# Nanobody mutations against S-adenosyl-L-methionine hydroxide adenosyltransferase

The target was a bacterial S-adenosyl-L-methionine hydroxide adenosyltransferase.

Target sequence: MKQNNIITLTTDFGLSDPFVGIMKGVMFGINPSIKFIDISHLIEPQNIMQAYYTLKYSYKYFPSGTIHMAVVDPGVGSERRPILIESKDYFFIGPDNGIFSFIFENEPSANVIELTEKKFFLPSLSQTFHGRDIFASVAGWLSSDVKPYEFGIPINNPVILKTPEPDMGKEKISGEVIHIDRFGNLITNISETQFHSFVSERNGKAKIKIKNLTIPSLCKSYSEANRLKPSSIFNSWGLLEIFIKNGDASKKLKTKKGNRVIIAMSAKQ

Starting nanobody, numbered sequentially along the chain: DVQLQESGGGLVQAGGSLRLSCAASGSLLSMEQVGWWRQAPGKEREFVARITKSGTISLADSVKGRFTISIDSAENTLALQMNRLKPEDTAVYYCFAYKRKLYWGQGTQVTVSS

Here is the predicted structure of the unmutated complex.
């Protein structure tokens, strides 16, 4: 794996407080050649699941050797372990709370190290800011050619986050809204692959239902949609998304995360 | 696959010493880490000591100054020298080796009487 000096940051710290800037300062003090990429700092406070999806659908777009840091850490100062994961192409640094567990879907044997070596931490450990004291410091050293095994001890029982999966039945797919973006678009857990596999084995036309509404069209682009009417599309994450062109689907359809989305075949077309 | 076999456990009085040994079927020097964990009755396994491929040694705070970890490259064995033993050191001691996969020995019982 070739080093590229890129460190990405995904946090719930927001942009008003200095926490992100402090973490960057610590890392620069160790390796001034680091290139930071802010994936998001507007993860909802303590929302591990949102950070999980954000990273799951973004991390592969970075060059091999990139360090992905995530700090959404409601368990800071508790028994939760700080970890480094070495995958085939990437490093991940953050809390052992399931935030990185999407890695094990494709790499069940990925190397997981608990960060135990205090010489790689800041000298004065807080109970409230491991992002500064542990994760930023370790990321700085990792980017400076310190080998992963120097940071701590291997573990084989990382926390696995339970995510909602669609129920793939004979007569229907039952999924749910997992994310609502800034535009009010409803992103579901139903993949394009799952949808096409279901439809390709059956006659008729697929119906997409949410909150007793049938969504009238499945578009190939947002421009195909009728203005101010509900439509669906497969988004850049490869997931079924429900939207309203020039509108806000979440507000108009009164829909929240967790609401059911049903795919079934119509009897006649 | 690496096979690990511990030896040297037993019963010892508080303040005494024991030396544990771990024989390996593969080269210990080729591993990224080798070391020891222990498990007291009714407790989870806890870290004791490790050596990295680069020679860095780390010990748990509870054993610093009392335990010493070493590799005998000629014999391909890992050792744990345990001095000034306390009753709270009573546990099953496991040798581990790590390189992409975590390998464990079967464990050896250490019992420290008061």

All structures and binding effects described here were predicted by computer, and none was measured at the bench.

## 1. Positions 32 and 54

The first variant put tryptophan in place of Glu32 in the nanobody's CDR1 and asparagine in place of Ser54 in CDR2. Glu32 had rested against target Tyr149, and Ser54 had hydrogen-bonded to target Glu150. Predicted affinity was higher, making this the current lead.

Trp32 still lay against Tyr149, while Asn54 kept the hydrogen bond and also packed against Glu150. Elsewhere, binder Tyr98 gained contact with target Ile113, and binder Gln33 stopped packing against Tyr149. An indole plausibly suited the tyrosine ring better than a carboxylate did, but this variant could not separate the two mutations.

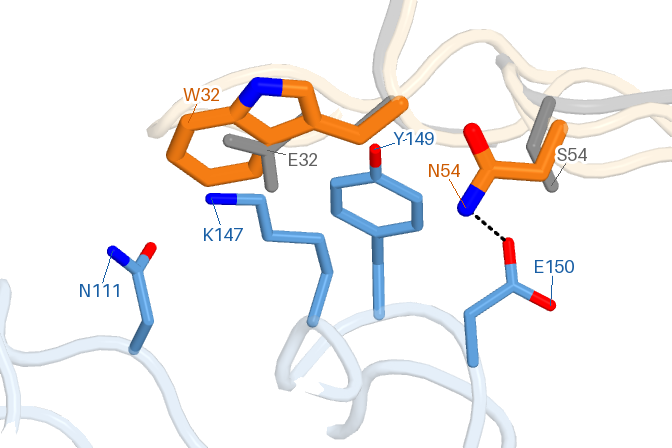
Tryptophan in place of Glu32 and asparagine in place of Ser54, with old side chains gray, new ones orange, and target residues, including Tyr149 and Glu150, blue. Here and below, any dashes link polar atoms that lie close in one sampled model; the text follows the consensus of the predictions, so the two can differ.

## 2. Position 98

Next came arginine in place of Tyr98, a CDR3 residue that hydrogen-bonded to target Asn111 and lay against Asn111, Ile113 and Pro154. Predicted affinity was far lower than for the current lead.

No reliable binding arrangement emerged. A flexible, charged side chain was probably a poor substitute for a flat ring on this largely nonpolar patch.

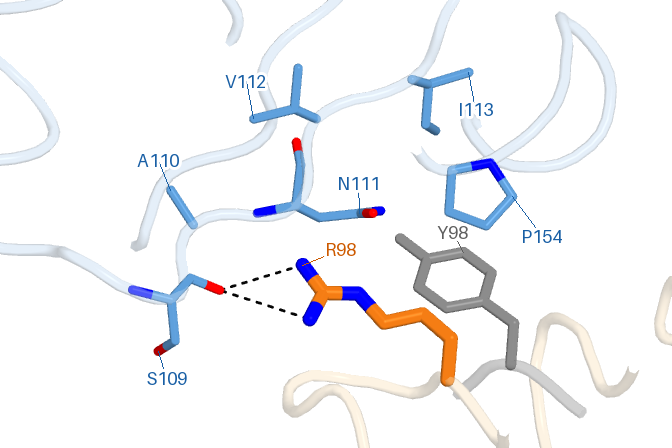
Arginine in place of Tyr98, near target Asn111, Ile113 and Pro154.

## 3. Position 100

This variant carried tyrosine in place of Arg100, which sat in CDR3 and only grazed target Asn111. The mutation lowered predicted affinity and was dropped.

Tyr100 brushed target Ser109 and Asn111. Such marginal contacts did not explain the decline.

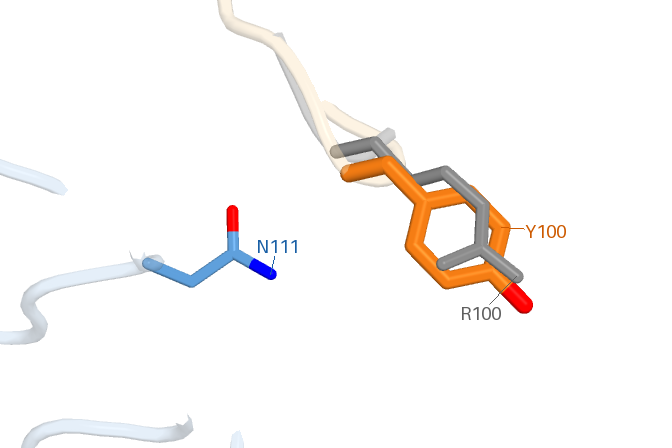
Tyrosine in place of Arg100, beside target Asn111.

## 4. Position 33

In CDR1, asparagine went in place of Gln33, which had hydrogen-bonded to the backbone of target Tyr149 and Gly152. The result was a much lower predicted affinity.

The complex could not be modelled with confidence. Asparagine offered the same amide on a chain one carbon shorter, so it likely fell short of backbone groups that had little freedom to move toward it.

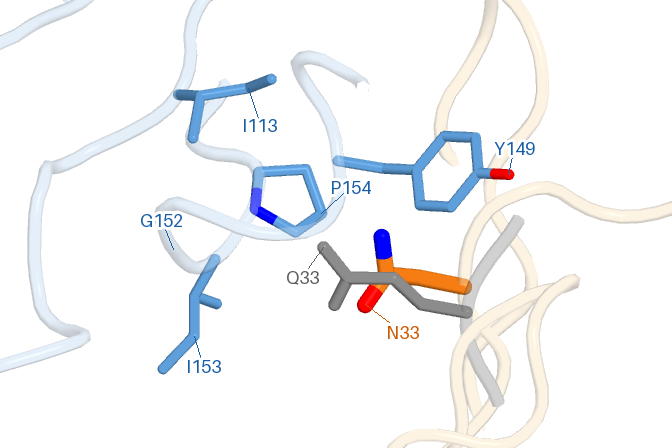
Asparagine in place of Gln33, near target Tyr149 and Gly152.

## 5. Position 54

Isoleucine was tried in place of Asn54, the CDR2 residue that both hydrogen-bonded to and packed against target Glu150. Predicted affinity came out higher, and this variant, retaining Trp32, became the current lead.

Ile54 kept the packing without the hydrogen bond. That bond was apparently dispensable, perhaps because binder Thr52 and Thr56 supplied Glu150 with polar partners.

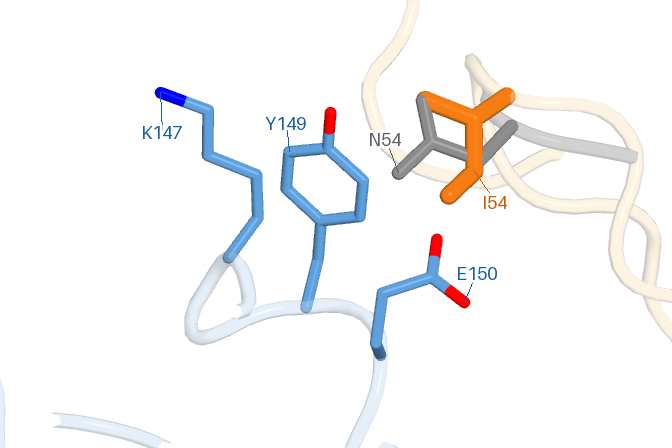
Isoleucine in place of Asn54, with target Lys147, Tyr149 and Glu150.

## 6. Positions 50 and 58

Two CDR2 mutations came together: lysine in place of Arg50 and asparagine in place of Ser58. Arg50 had formed a salt bridge with target Glu117 and hydrogen bonds to the backbone of target Tyr149, Glu150 and Gly152. Ser58 had hydrogen-bonded to Glu117. Predicted affinity was far lower.

Lys50 kept the salt bridge and touched target Ile153, but held the backbone only at Gly152. Asn58 still bonded to Glu117 and also packed against it. Losing arginine's broad spread of hydrogen-bond donors was a likely cause, though neither mutation was tested alone.

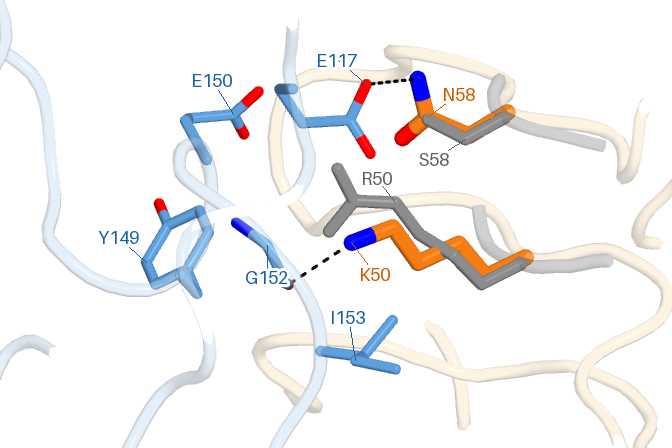
Lysine in place of Arg50 and asparagine in place of Ser58, near target Glu117, Tyr149, Glu150 and Gly152.

## 7. Position 32

Serine in place of Trp32 changed the CDR1 side chain that leaned on target Tyr149. Compared with the current lead, predicted affinity was lower.

Ser32 still touched Tyr149, and binder Phe96 settled against target Pro154. The small serine presumably covered less of the tyrosine than tryptophan had.

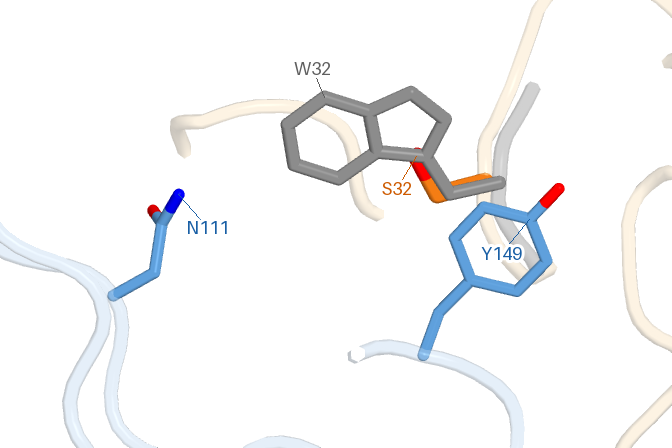
Serine in place of Trp32, with target Asn111 and Tyr149.

## 8. Positions 50 and 52

This variant combined lysine in place of Arg50 with alanine in place of Thr52, both in CDR2. Arg50 had linked target Glu117 to the nearby target backbone, while Thr52 had contacted target Tyr149 and Glu150 and hydrogen-bonded to the latter. The pair gave a much lower predicted affinity.

The nanobody's placement was too uncertain to read contacts from. Both mutations removed hydrogen-bond donors, so either could have contributed.

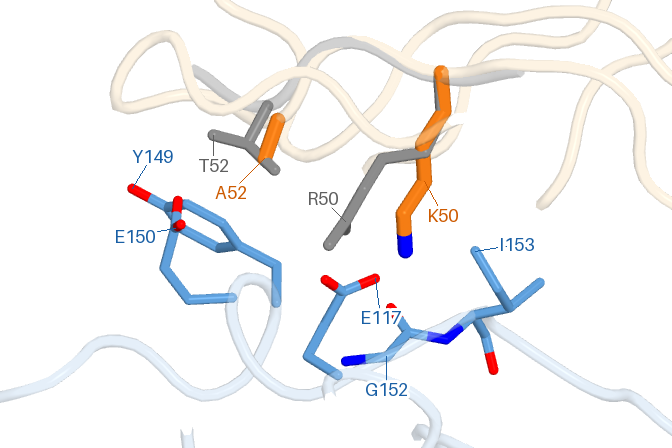
Lysine in place of Arg50 and alanine in place of Thr52, overlaid on the earlier design's pose near target Glu117, Tyr149 and Glu150.

## 9. Position 52

Valine in place of Thr52 swapped a hydroxyl for a methyl, where threonine had sat against target Tyr149 and Glu150 and bonded to Glu150. Predicted affinity was sharply lower.

No dependable model of the complex resulted. Because valine nearly matched threonine's shape, the loss pointed to the hydroxyl and its hydrogen bond as the important feature.

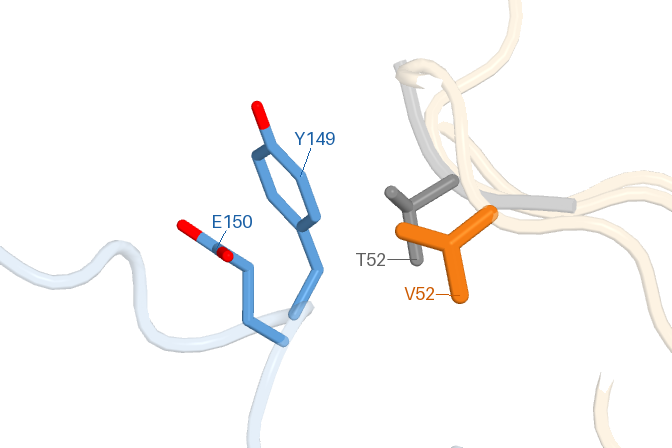
Valine in place of Thr52, beside target Tyr149 and Glu150.

## 10. Position 98

Arginine in place of Tyr98 was tried again, now alongside Ile54. In the current lead, the tyrosine hydrogen-bonded to target Asn111 and covered target Ile113 and Pro154. Once more, predicted affinity was far lower.

The binding mode was again unresolved, suggesting that the preference for tyrosine held with either residue at position 54.

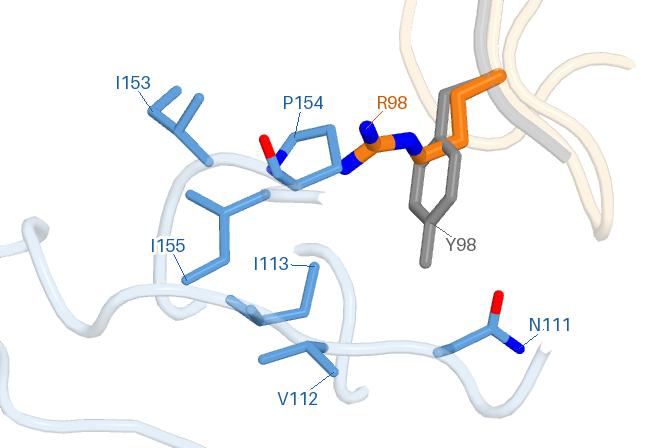
Arginine in place of Tyr98, overlaid on the earlier design's pose near target Asn111, Ile113 and Pro154.

## 11. Positions 50 and 52

Here CDR2 received isoleucine in place of Arg50 and lysine in place of Thr52. Between them, the old residues had engaged target Glu117, Tyr149, Glu150 and Gly152. This variant's predicted affinity was much lower.

It yielded no trustworthy pose. Isoleucine could not reproduce arginine's polar bonds, and lysine, despite a charge complementary to Glu150, may have been too long for threonine's spot. Their individual effects remained unknown.

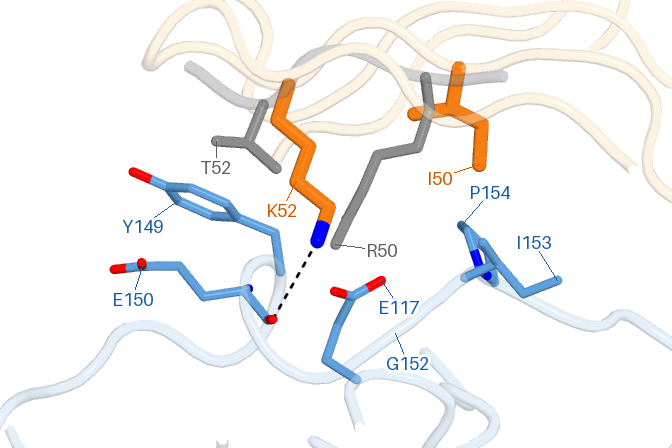
Isoleucine in place of Arg50 and lysine in place of Thr52, near target Glu117, Tyr149, Glu150 and Gly152.

## 12. Positions 52 and 98

Valine in place of Thr52 was paired with serine in place of Tyr98. Thr52 had contacted target Tyr149 and Glu150, and Tyr98 had contacted target Asn111, Ile113 and Pro154. Predicted affinity ended up far lower.

The modelled placement was unreliable. Serine probably left the nonpolar patch uncovered, but valine alone had already caused a large predicted loss, so little could be concluded about serine.

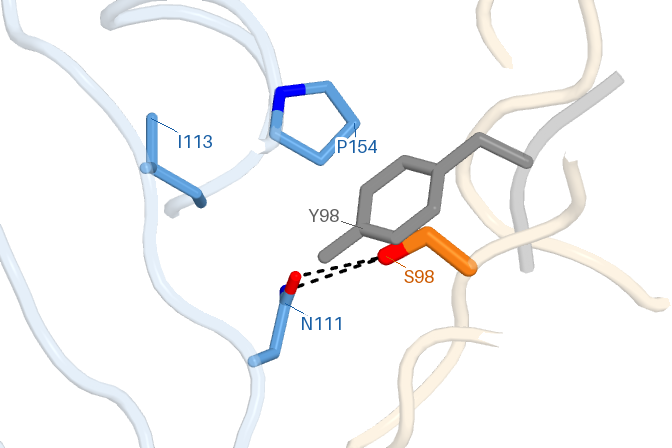
Serine in place of Tyr98, with target Asn111, Ile113 and Pro154.

## 13. Positions 96 and 98

CDR3 took leucine in place of Phe96 and lysine in place of Tyr98. Phe96 had only skimmed target Pro154, whereas Tyr98 had bonded to target Asn111 and rested on Ile113 and Pro154. A much lower predicted affinity followed.

No clear binding geometry was found. The result echoed the arginine variants at position 98, although leucine may have shared responsibility.

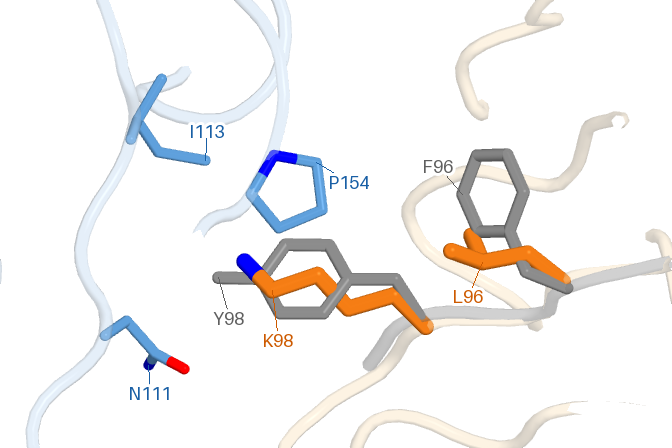
Leucine in place of Phe96 and lysine in place of Tyr98, overlaid on the earlier design's pose near target Asn111, Ile113 and Pro154.

## 14. Position 56

Leucine went in place of Thr56, a CDR2 hydrogen-bond partner of target Glu150. Predicted affinity was far lower than the current lead's.

Leu56 instead lay against target Glu117 and Lys119. Binder Leu102 gained contact with target Pro154, while binder Thr52 lost its packing against target Tyr149. Trading a hydrogen bond for a nonpolar group among charged residues was probably unfavorable.

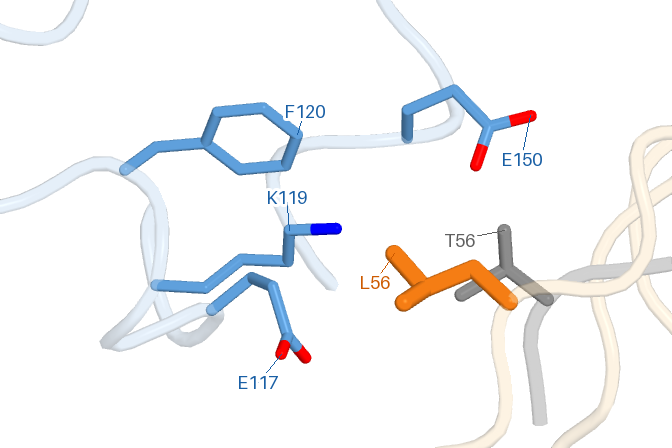
Leucine in place of Thr56, near target Glu117, Lys119 and Glu150.

## 15. Position 32

This variant had isoleucine in place of Trp32, the CDR1 residue resting on target Tyr149. The mutation left predicted affinity much lower.

Ile32 still contacted Tyr149, but binder Tyr98 lost contact with target Ile113. Hydrophobicity alone seemed insufficient. Since serine had cost less, isoleucine's branched shape may also have disturbed the fit.

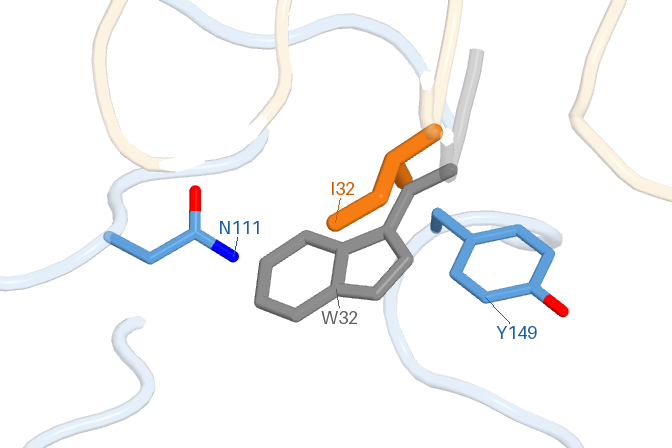
Isoleucine in place of Trp32, with target Asn111 and Tyr149.

## What the predictions favored

The best design overall was variant 5, with tryptophan in place of Glu32 and isoleucine in place of Ser54. Its predicted affinity was far higher than the starting nanobody's, and its interface was modelled with moderate confidence.

Final sequence: DVQLQESGGGLVQAGGSLRLSCAASGSLLSMWQVGWWRQAPGKEREFVARITKIGTISLADSVKGRFTISIDSAENTLALQMNRLKPEDTAVYYCFAYKRKLYWGQGTQVTVSS

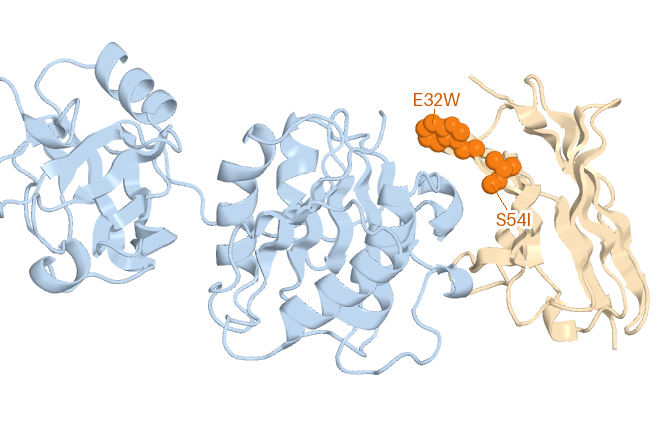
The whole final complex, with the target pale blue, the nanobody pale orange, and its changed side chains, Trp32 and Ile54, as orange spheres.

The predictions favored a precisely fitted polar core. Binder Arg50 paired with target Glu117 and, together with binder Gln33, reached the target backbone around Tyr149 and Gly152. Small hydroxyl side chains served the target's glutamates: Thr52 and Thr56 at Glu150, and Ser58 at Glu117.

Around that core, they favored aromatic and nonpolar packing: binder Trp32 on target Tyr149, Ile54 against target Glu150, and Tyr98 across target Ile113 and Pro154, with a hydrogen bond to Asn111. Framework Trp37 and Phe47 covered target Ile153, and binder Lys53 touched Tyr149, but these were never varied.

The predictions argued against shortening Gln33, making Thr52 or Thr56 nonpolar, putting a positive charge at position 98, or replacing Trp32 with a small or branched residue. Tyrosine in place of Arg100 was also disfavored. Every variant lacking Arg50 had far lower predicted affinity, although each carried a second mutation.